# Computational notebook: a minibinder against Heme-binding protein

Target, Heme-binding protein: MSTTAVTPLTTQDAEALVTAAHHAAEAAGVTVSVTVLDAGGHLLAFRRDDRAVLISGETSTRKAYTALQLNAPTADLVDAVQPGGLFHTLPTALDRPLLFLAGGVPVHREGRLIGAIGVGGGAPDQDHGFASAAVRALA

Starting binder: SETRRRLRAARRVLRETPLSRAERIIHRALLEQADGALEYGPNYEPRGTGDSAEHLARVLAEHFRDYRRRKAAQ

Predicted complex (target, then binder):
Amino acid sequence: MSTTAVTPLTTQDAEALVTAAHHAAEAAGVTVSVTVLDAGGHLLAFRRDDRAVLISGETSTRKAYTALQLNAPTADLVDAVQPGGLFHTLPTALDRPLLFLAGGVPVHREGRLIGAIGVGGGAPDQDHGFASAAVRALA
Amino acid sequence: SETRRRLRAARRVLRETPLSRAERIIHRALLEQADGALEYGPNYEPRGTGDSAEHLARVLAEHFRDYRRRKAAQ
Repeated sequence: MSTTAVTPLTTQDAEALVTAAHHAAEAAGVTVSVTVLDAGGHLLAFRRDDRAVLISGETSTRKAYTALQLNAPTADLVDAVQPGGLFHTLPTALDRPLLFLAGGVPVHREGRLIGAIGVGGGAPDQDHGFASAAVRALA
Repeated sequence: SETRRRLRAARRVLRETPLSRAERIIHRALLEQADGALEYGPNYEPRGTGDSAEHLARVLAEHFRDYRRRKAAQ
């Protein structure tokens, strides 16, 4: 058991992340869904823009989960699942599916992984930018 | 055990195989999860994912085996 705990991602933190990601998306004219998970993969906050494509809720959650599971932005992981890559069949190999599209970003505090954010609905690189902007705003 | 043998082999892969940056990130993450699951069970807090150490070790071993087969066929 650790003698010093890092402050966990709170509901207030998660709502701030959701708000910041939506603000960044709105500035770009993009409608999105945003999911925030804690370190254990439990949902802390979610919001879908009324006009975001319906699948974006699920993809935002899968991107957050994937960034959490692998402790890296999903943007950094896409190449590993391409044909010929070591992990091309990994997306469906574990108990829960992984989604290797940009838009998932881990959240760290004092060097420890405390959660993740996922953004879906824009182009993958836009979604990554919105998620990254939110994480920077929280810090 | 076979799980521990597979995890030792997976550590050698990480050290000795010319993997891409993305492949190294994933490989390291799965190894860390397998170590936690082996020590504390698959649902350990806060980082357990529900996958057993046996399952994670098998996934690593099978993906590398298939990778080597594809490389040998080139």

Every structure here is computed rather than measured, and each verdict on binding is a prediction that rests on a modelled interface.

## Round 1: His27Leu + His55Glu

This pair of mutations starts from the original binder. Predicted binding is stronger, and both changes carry forward as the running best. Residue 27 is on the binder's helix 2, where His27 packs against the target's Phe87; Leu27 keeps that contact. Residue 55 is on helix 3. His55 hydrogen-bonds to the backbone of the target's Ala93 and packs on Leu94, whereas Glu55 only grazes both. A nonpolar leucine probably suits Phe87 better than histidine does, but the two mutations arrive together, so neither can be credited alone.

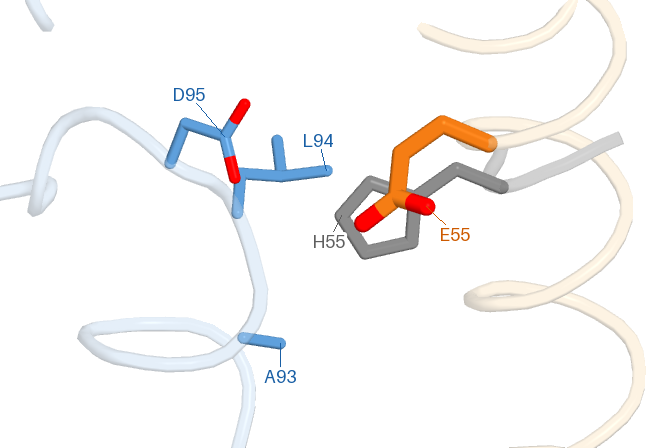
His55Glu near target residues Ala93, Leu94 and Asp95, with the old side chain in gray, the new one in orange and the target in blue. Dashes in these pictures mark polar contacts in a single prediction; the description keeps to bonds found in a majority of the models.

## Round 2: His63Ser

Predicted affinity hardly moves, and His63 stays in the running best. From helix 3, His63 packs on the target's Leu86, Phe87 and Leu90, and hydrogen-bonds to Thr89 and to the backbone of Leu90. The much smaller Ser63 keeps only the Phe87 contact, and binder Arg21 also loses its salt bridge with target Asp76. The contacts do not explain why so much can go at so little predicted cost.

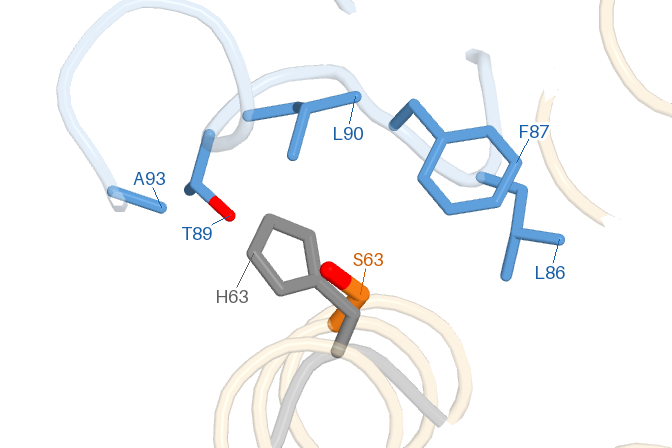
His63Ser near target residues Leu86, Phe87, Thr89, Leu90 and Ala93.

## Round 3: Ala22Leu + Tyr67Met

Predicted binding is far weaker with this pair, so the running best is unchanged. Before the change, Ala22 on helix 2 sits against the target's Ala80, while Tyr67 on helix 3 packs on Gly85 and Leu86. Afterwards the model cannot place either new side chain reliably, which leaves no new contacts to read. The extra bulk of Leu22 may be hard to fit beside Ala80, but this round cannot say which mutation does the harm.

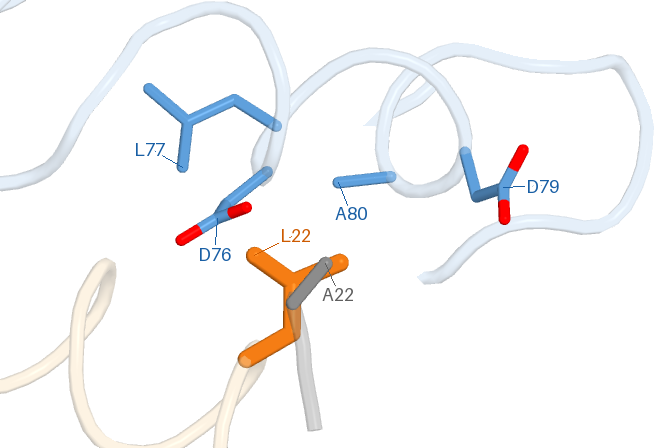
Ala22Leu near target residues Asp76, Leu77, Asp79 and Ala80.

## Round 4: Glu23His

Predicted affinity stays about level, and Glu23 is retained. On helix 2, Glu23 packs on the target's Ala80, Leu86 and Phe87 and hydrogen-bonds to the backbone of Leu86. His23 still packs on Ala80 and Phe87, but its hydrogen bond now goes to the backbone of Ala80. Nearby, Leu27 loses Phe87 and His63 loses Leu86. Since both side chains are polar and can hydrogen-bond, one may roughly stand in for the other.

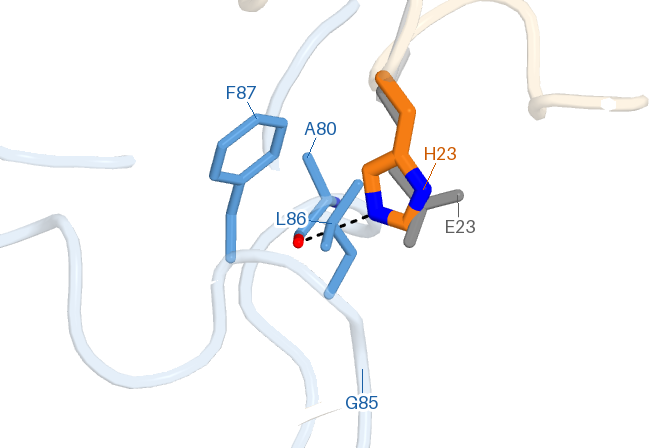
Glu23His near target residues Ala80, Gly85, Leu86 and Phe87.

## Round 5: Ile25Phe

Predicted binding is weaker, and the running best keeps Ile25. This helix 2 residue packs on the target's Leu77. Phe25 holds that contact and adds Ala72, so the mutated position itself gains. The losses are next door: Arg21 gives up its salt bridge with Asp76, and Ile26 no longer packs on Leu70. The larger aromatic ring may be disturbing its neighbours.

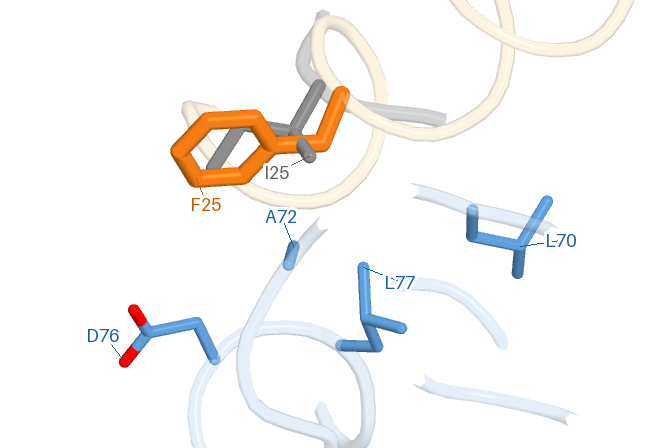
Ile25Phe near target residues Leu70, Ala72, Asp76 and Leu77.

## Round 6: Asp51Tyr

Predicted affinity rises, and Tyr51 joins the running best. Residue 51 lies in a binder loop, where Asp51 does little more than brush the target's Leu94. Tyr51 packs on Tyr65, Gln69, Leu94 and Arg96, and hydrogen-bonds to Tyr65 and to the backbone of Arg96. Glu55 now packs on Leu94 and hydrogen-bonds to the backbone of Asp95, although Arg21 loses its salt bridge with Asp76. Tyrosine likely suits this mixed surface because it is both aromatic and able to hydrogen-bond.

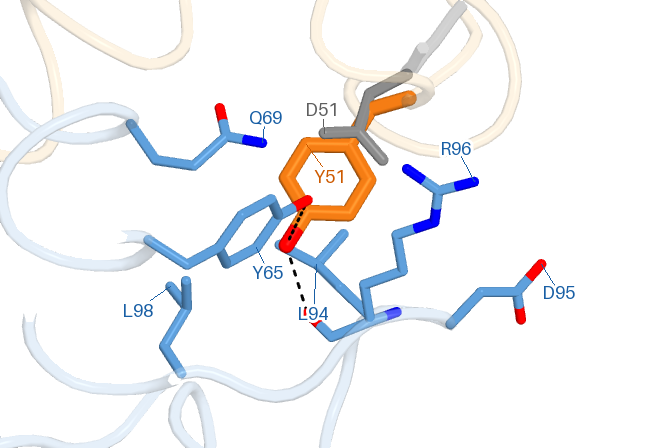
Asp51Tyr near target residues Tyr65, Gln69, Leu94, Asp95, Arg96 and Leu98.

## Round 7: Tyr51Lys + Leu56Lys

With both lysines in place, predicted binding is far weaker, and neither is kept. Lys51 forms a salt bridge with the target's Asp95 and packs on it, but everything Tyr51 held on Tyr65, Gln69, Leu94 and Arg96 is gone. On helix 3, Leu56 packs on Leu94, while Lys56 finds no steady partner. One new salt bridge apparently does not make up for the lost packing. The damage cannot be divided between the two positions from this round.

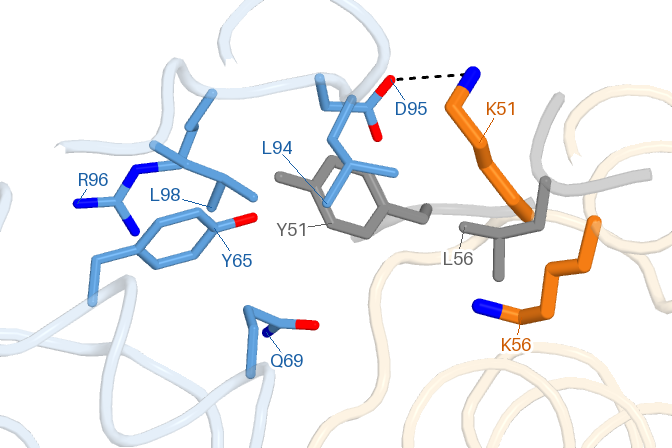
Tyr51Lys + Leu56Lys near target residues Tyr65, Gln69, Leu94, Asp95, Arg96 and Leu98.

## Round 8: Leu56Lys

On its own, this mutation also leaves predicted affinity far lower, so Leu56 stays. Lys56 again loses Leu94 and settles on nothing else. Arg21 regains its salt bridge with Asp76 and Arg47 packs on Leu68 and Gln69, but Leu30 loses Leu70 and Leu90, and Tyr51 loses its hydrogen bond to Tyr65. A charged lysine is probably a poor substitute for a nonpolar side chain facing Leu94.

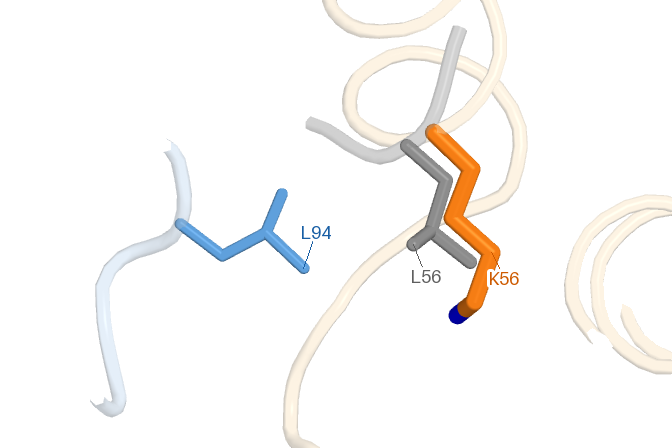
Leu56Lys near target residue Leu94.

## Round 9: Glu23Arg + Glu55Lys

Predicted binding is weaker for this double charge reversal, and both glutamates remain. Arg23 packs on the target's Leu86 and Phe87, but gives up Ala80 and the hydrogen bond to the backbone of Leu86. Glu55 packs on Leu94 and Asp95 and hydrogen-bonds to the backbone of Asp95, despite the like charge close by; Lys55 keeps only Leu94. Arg21 regains its salt bridge with Asp76, while Leu27 loses Phe87. The lost hydrogen bonds may matter, but the two effects are not separated.

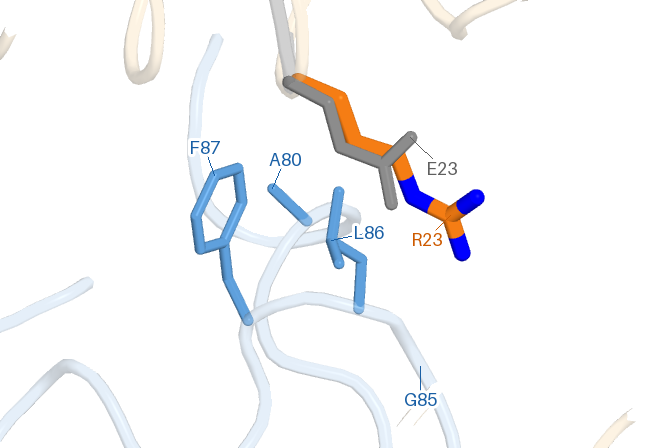
Glu23Arg near target residues Ala80, Gly85, Leu86 and Phe87.

## Round 10: Arg47Val

Predicted affinity is essentially unchanged, and Arg47 stays. In its loop, Arg47 only skims the target's Ala39 and Leu113. Val47 touches the same two residues and Leu68, just as lightly. With so little contact either way, the choice of side chain probably has little to act on.

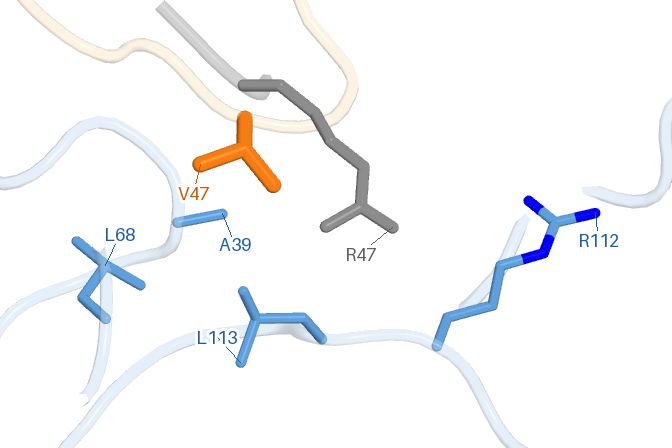
Arg47Val near target residues Ala39, Leu68, Arg112 and Leu113.

## Round 11: Leu60Tyr + Arg70Met

Predicted binding is weaker, and the running best stands. Both residues are on helix 3. Tyr60 packs on the target's Phe87 just as Leu60 does. Arg70 hydrogen-bonds to His88 and to the backbone of Gly85, whereas Met70 only packs on Gly84. Elsewhere, Leu30 loses Leu90 and Tyr51 loses Gln69. Methionine's inability to replace arginine's hydrogen bonds is a plausible cause, though Leu60Tyr may contribute.

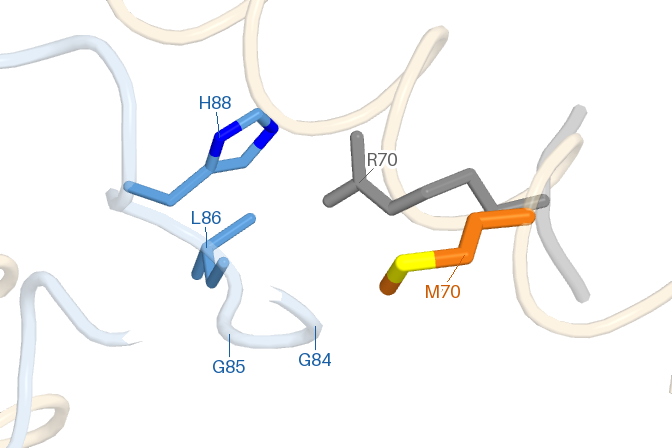
Arg70Met near target residues Gly84, Gly85, Leu86 and His88.

## Round 12: Leu30Pro

Predicted affinity falls a long way, and Leu30 is kept. From helix 2, Leu30 packs on the target's Leu70 and Leu90; Pro30 holds neither. Gln33 also loses its hydrogen bonds to Gln69 and that residue's backbone, and Ile26 trades Leu70 for Leu90. Proline tends to disrupt helices, which may explain why the trouble spreads beyond the mutated residue.

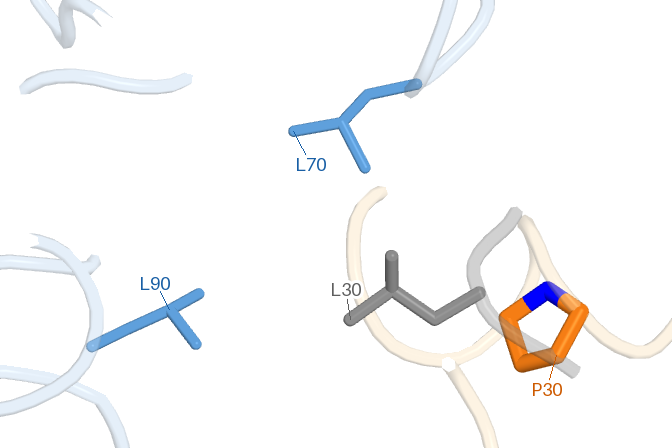
Leu30Pro near target residues Leu70 and Leu90.

## Round 13: Ala29Val

Predicted binding is weaker, so Ala29 remains. Both Ala29 and Val29 pack on the target's Leu70 from helix 2. Around them, however, Ile26 loses Leu70, and Leu30 loses both Leu70 and Leu90, while Ile26 picks up Leu77 and Leu90. Valine's added bulk may be shifting these neighbours.

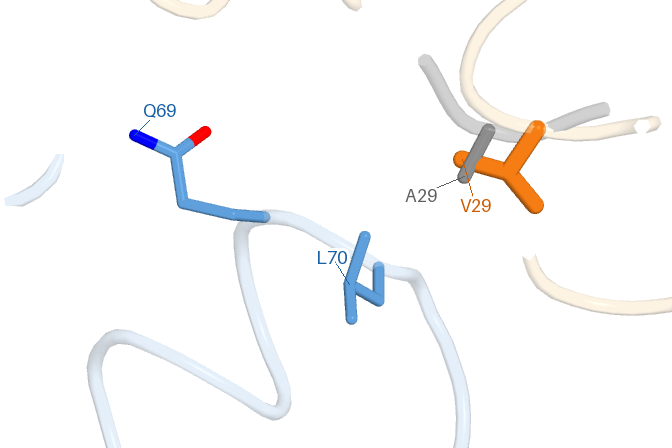
Ala29Val near target residues Gln69 and Leu70.

## Round 14: Leu27Asp

Predicted affinity drops sharply, and Leu27 stays. Leu27 packs on the target's Phe87, but Asp27 scarcely reaches it. No other change in contacts stands out. A charged side chain is likely a bad match for the nonpolar ring of Phe87.

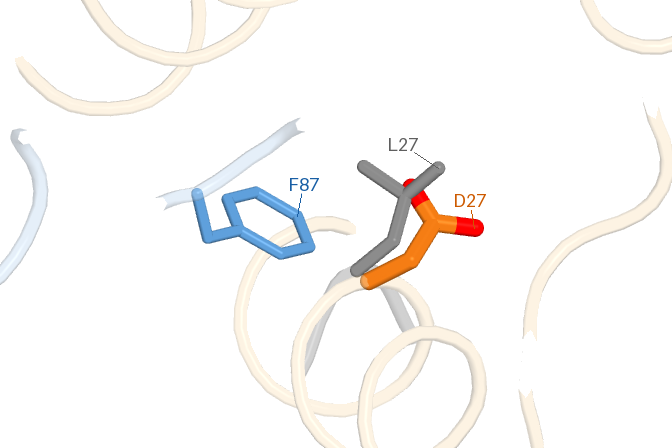
Leu27Asp near target residue Phe87.

## Round 15: Pro46Glu

Predicted binding is stronger, and Glu46 enters the running best. In its loop, Pro46 shares a backbone-to-backbone hydrogen bond with the target's Gly40; Glu46 has no steady target contact. Thr49 now makes a backbone-to-backbone hydrogen bond with Gly40, adds one from its side chain to Gly40's backbone, and packs on Arg96. It loses Gln69, and Leu30 loses Leu90. The benefit may come through the rearranged loop, since Glu46 itself shows no contact to explain it.

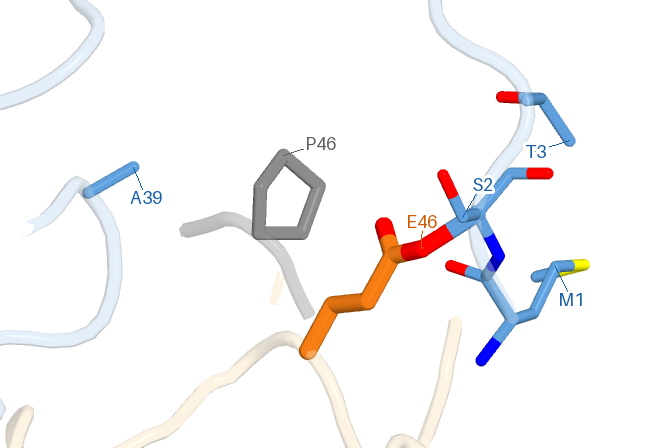
Pro46Glu near target residues Met1, Ser2, Thr3 and Ala39.

## Round 16: Tyr67Leu

Predicted affinity falls, and Tyr67 is retained. On helix 3, Tyr67 packs on the target's Gly85 and Leu86, while Leu67 reaches only Leu86. His63 gains Leu86 but loses Thr89. The smaller, non-aromatic leucine probably covers less of this surface.

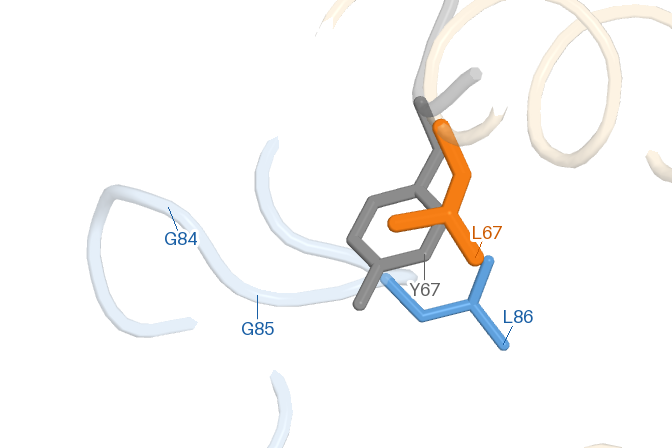
Tyr67Leu near target residues Gly84, Gly85 and Leu86.

## The final design

The overall best is the Round 15 design, which carries His27Leu, Pro46Glu, Asp51Tyr and His55Glu. Its predicted binding is far stronger than the starting binder's, and the model is confident of its interface.

Final binder: SETRRRLRAARRVLRETPLSRAERIILRALLEQADGALEYGPNYEERGTGYSAEELARVLAEHFRDYRRRKAAQ

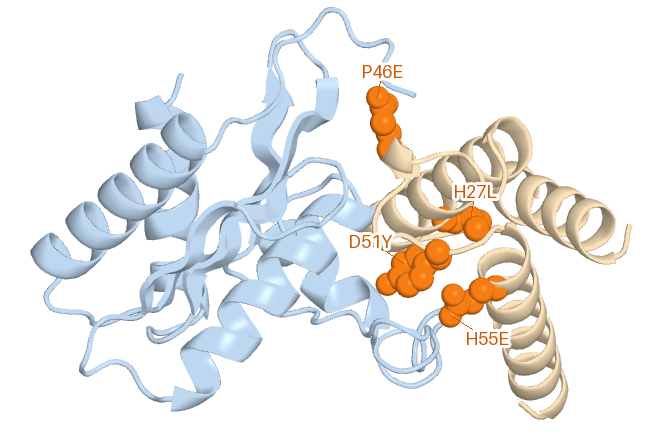
The whole final complex, with the target in pale blue, the binder in pale orange and the side chains that differ from the start as orange spheres.

## What this target wants from a binder

The predictions favor a nonpolar helix 2 set against the target's Leu70, Leu77 and Phe87. Position 27 wants leucine and tolerates aspartate badly. Position 30 also favors leucine, and proline there is costly. Fit matters as much as greasiness: isoleucine is preferred to phenylalanine at 25, and alanine to valine at 29. Leucine at 22 is suspect, but was tested only alongside a change at 67.

Around Leu94, position 56 needs a nonpolar side chain such as leucine, not lysine. Tyrosine at 51 is favored over aspartate, combining packing with hydrogen bonds; lysine there was never tested alone. Glutamate at 55 appears in the best design, but its own share remains uncertain.

On helix 3, tyrosine at 67 is preferred to leucine for covering Gly85 and Leu86. Arginine at 70 looks worth keeping for its hydrogen bonds, though its loss was tested only with a change at 60. Positions 23, 47 and 63 look more forgiving, since histidine, valine and serine respectively leave predicted binding about level. Glutamate at 46 is favored over proline, a reminder that a residue without steady target contact can still matter to the prediction.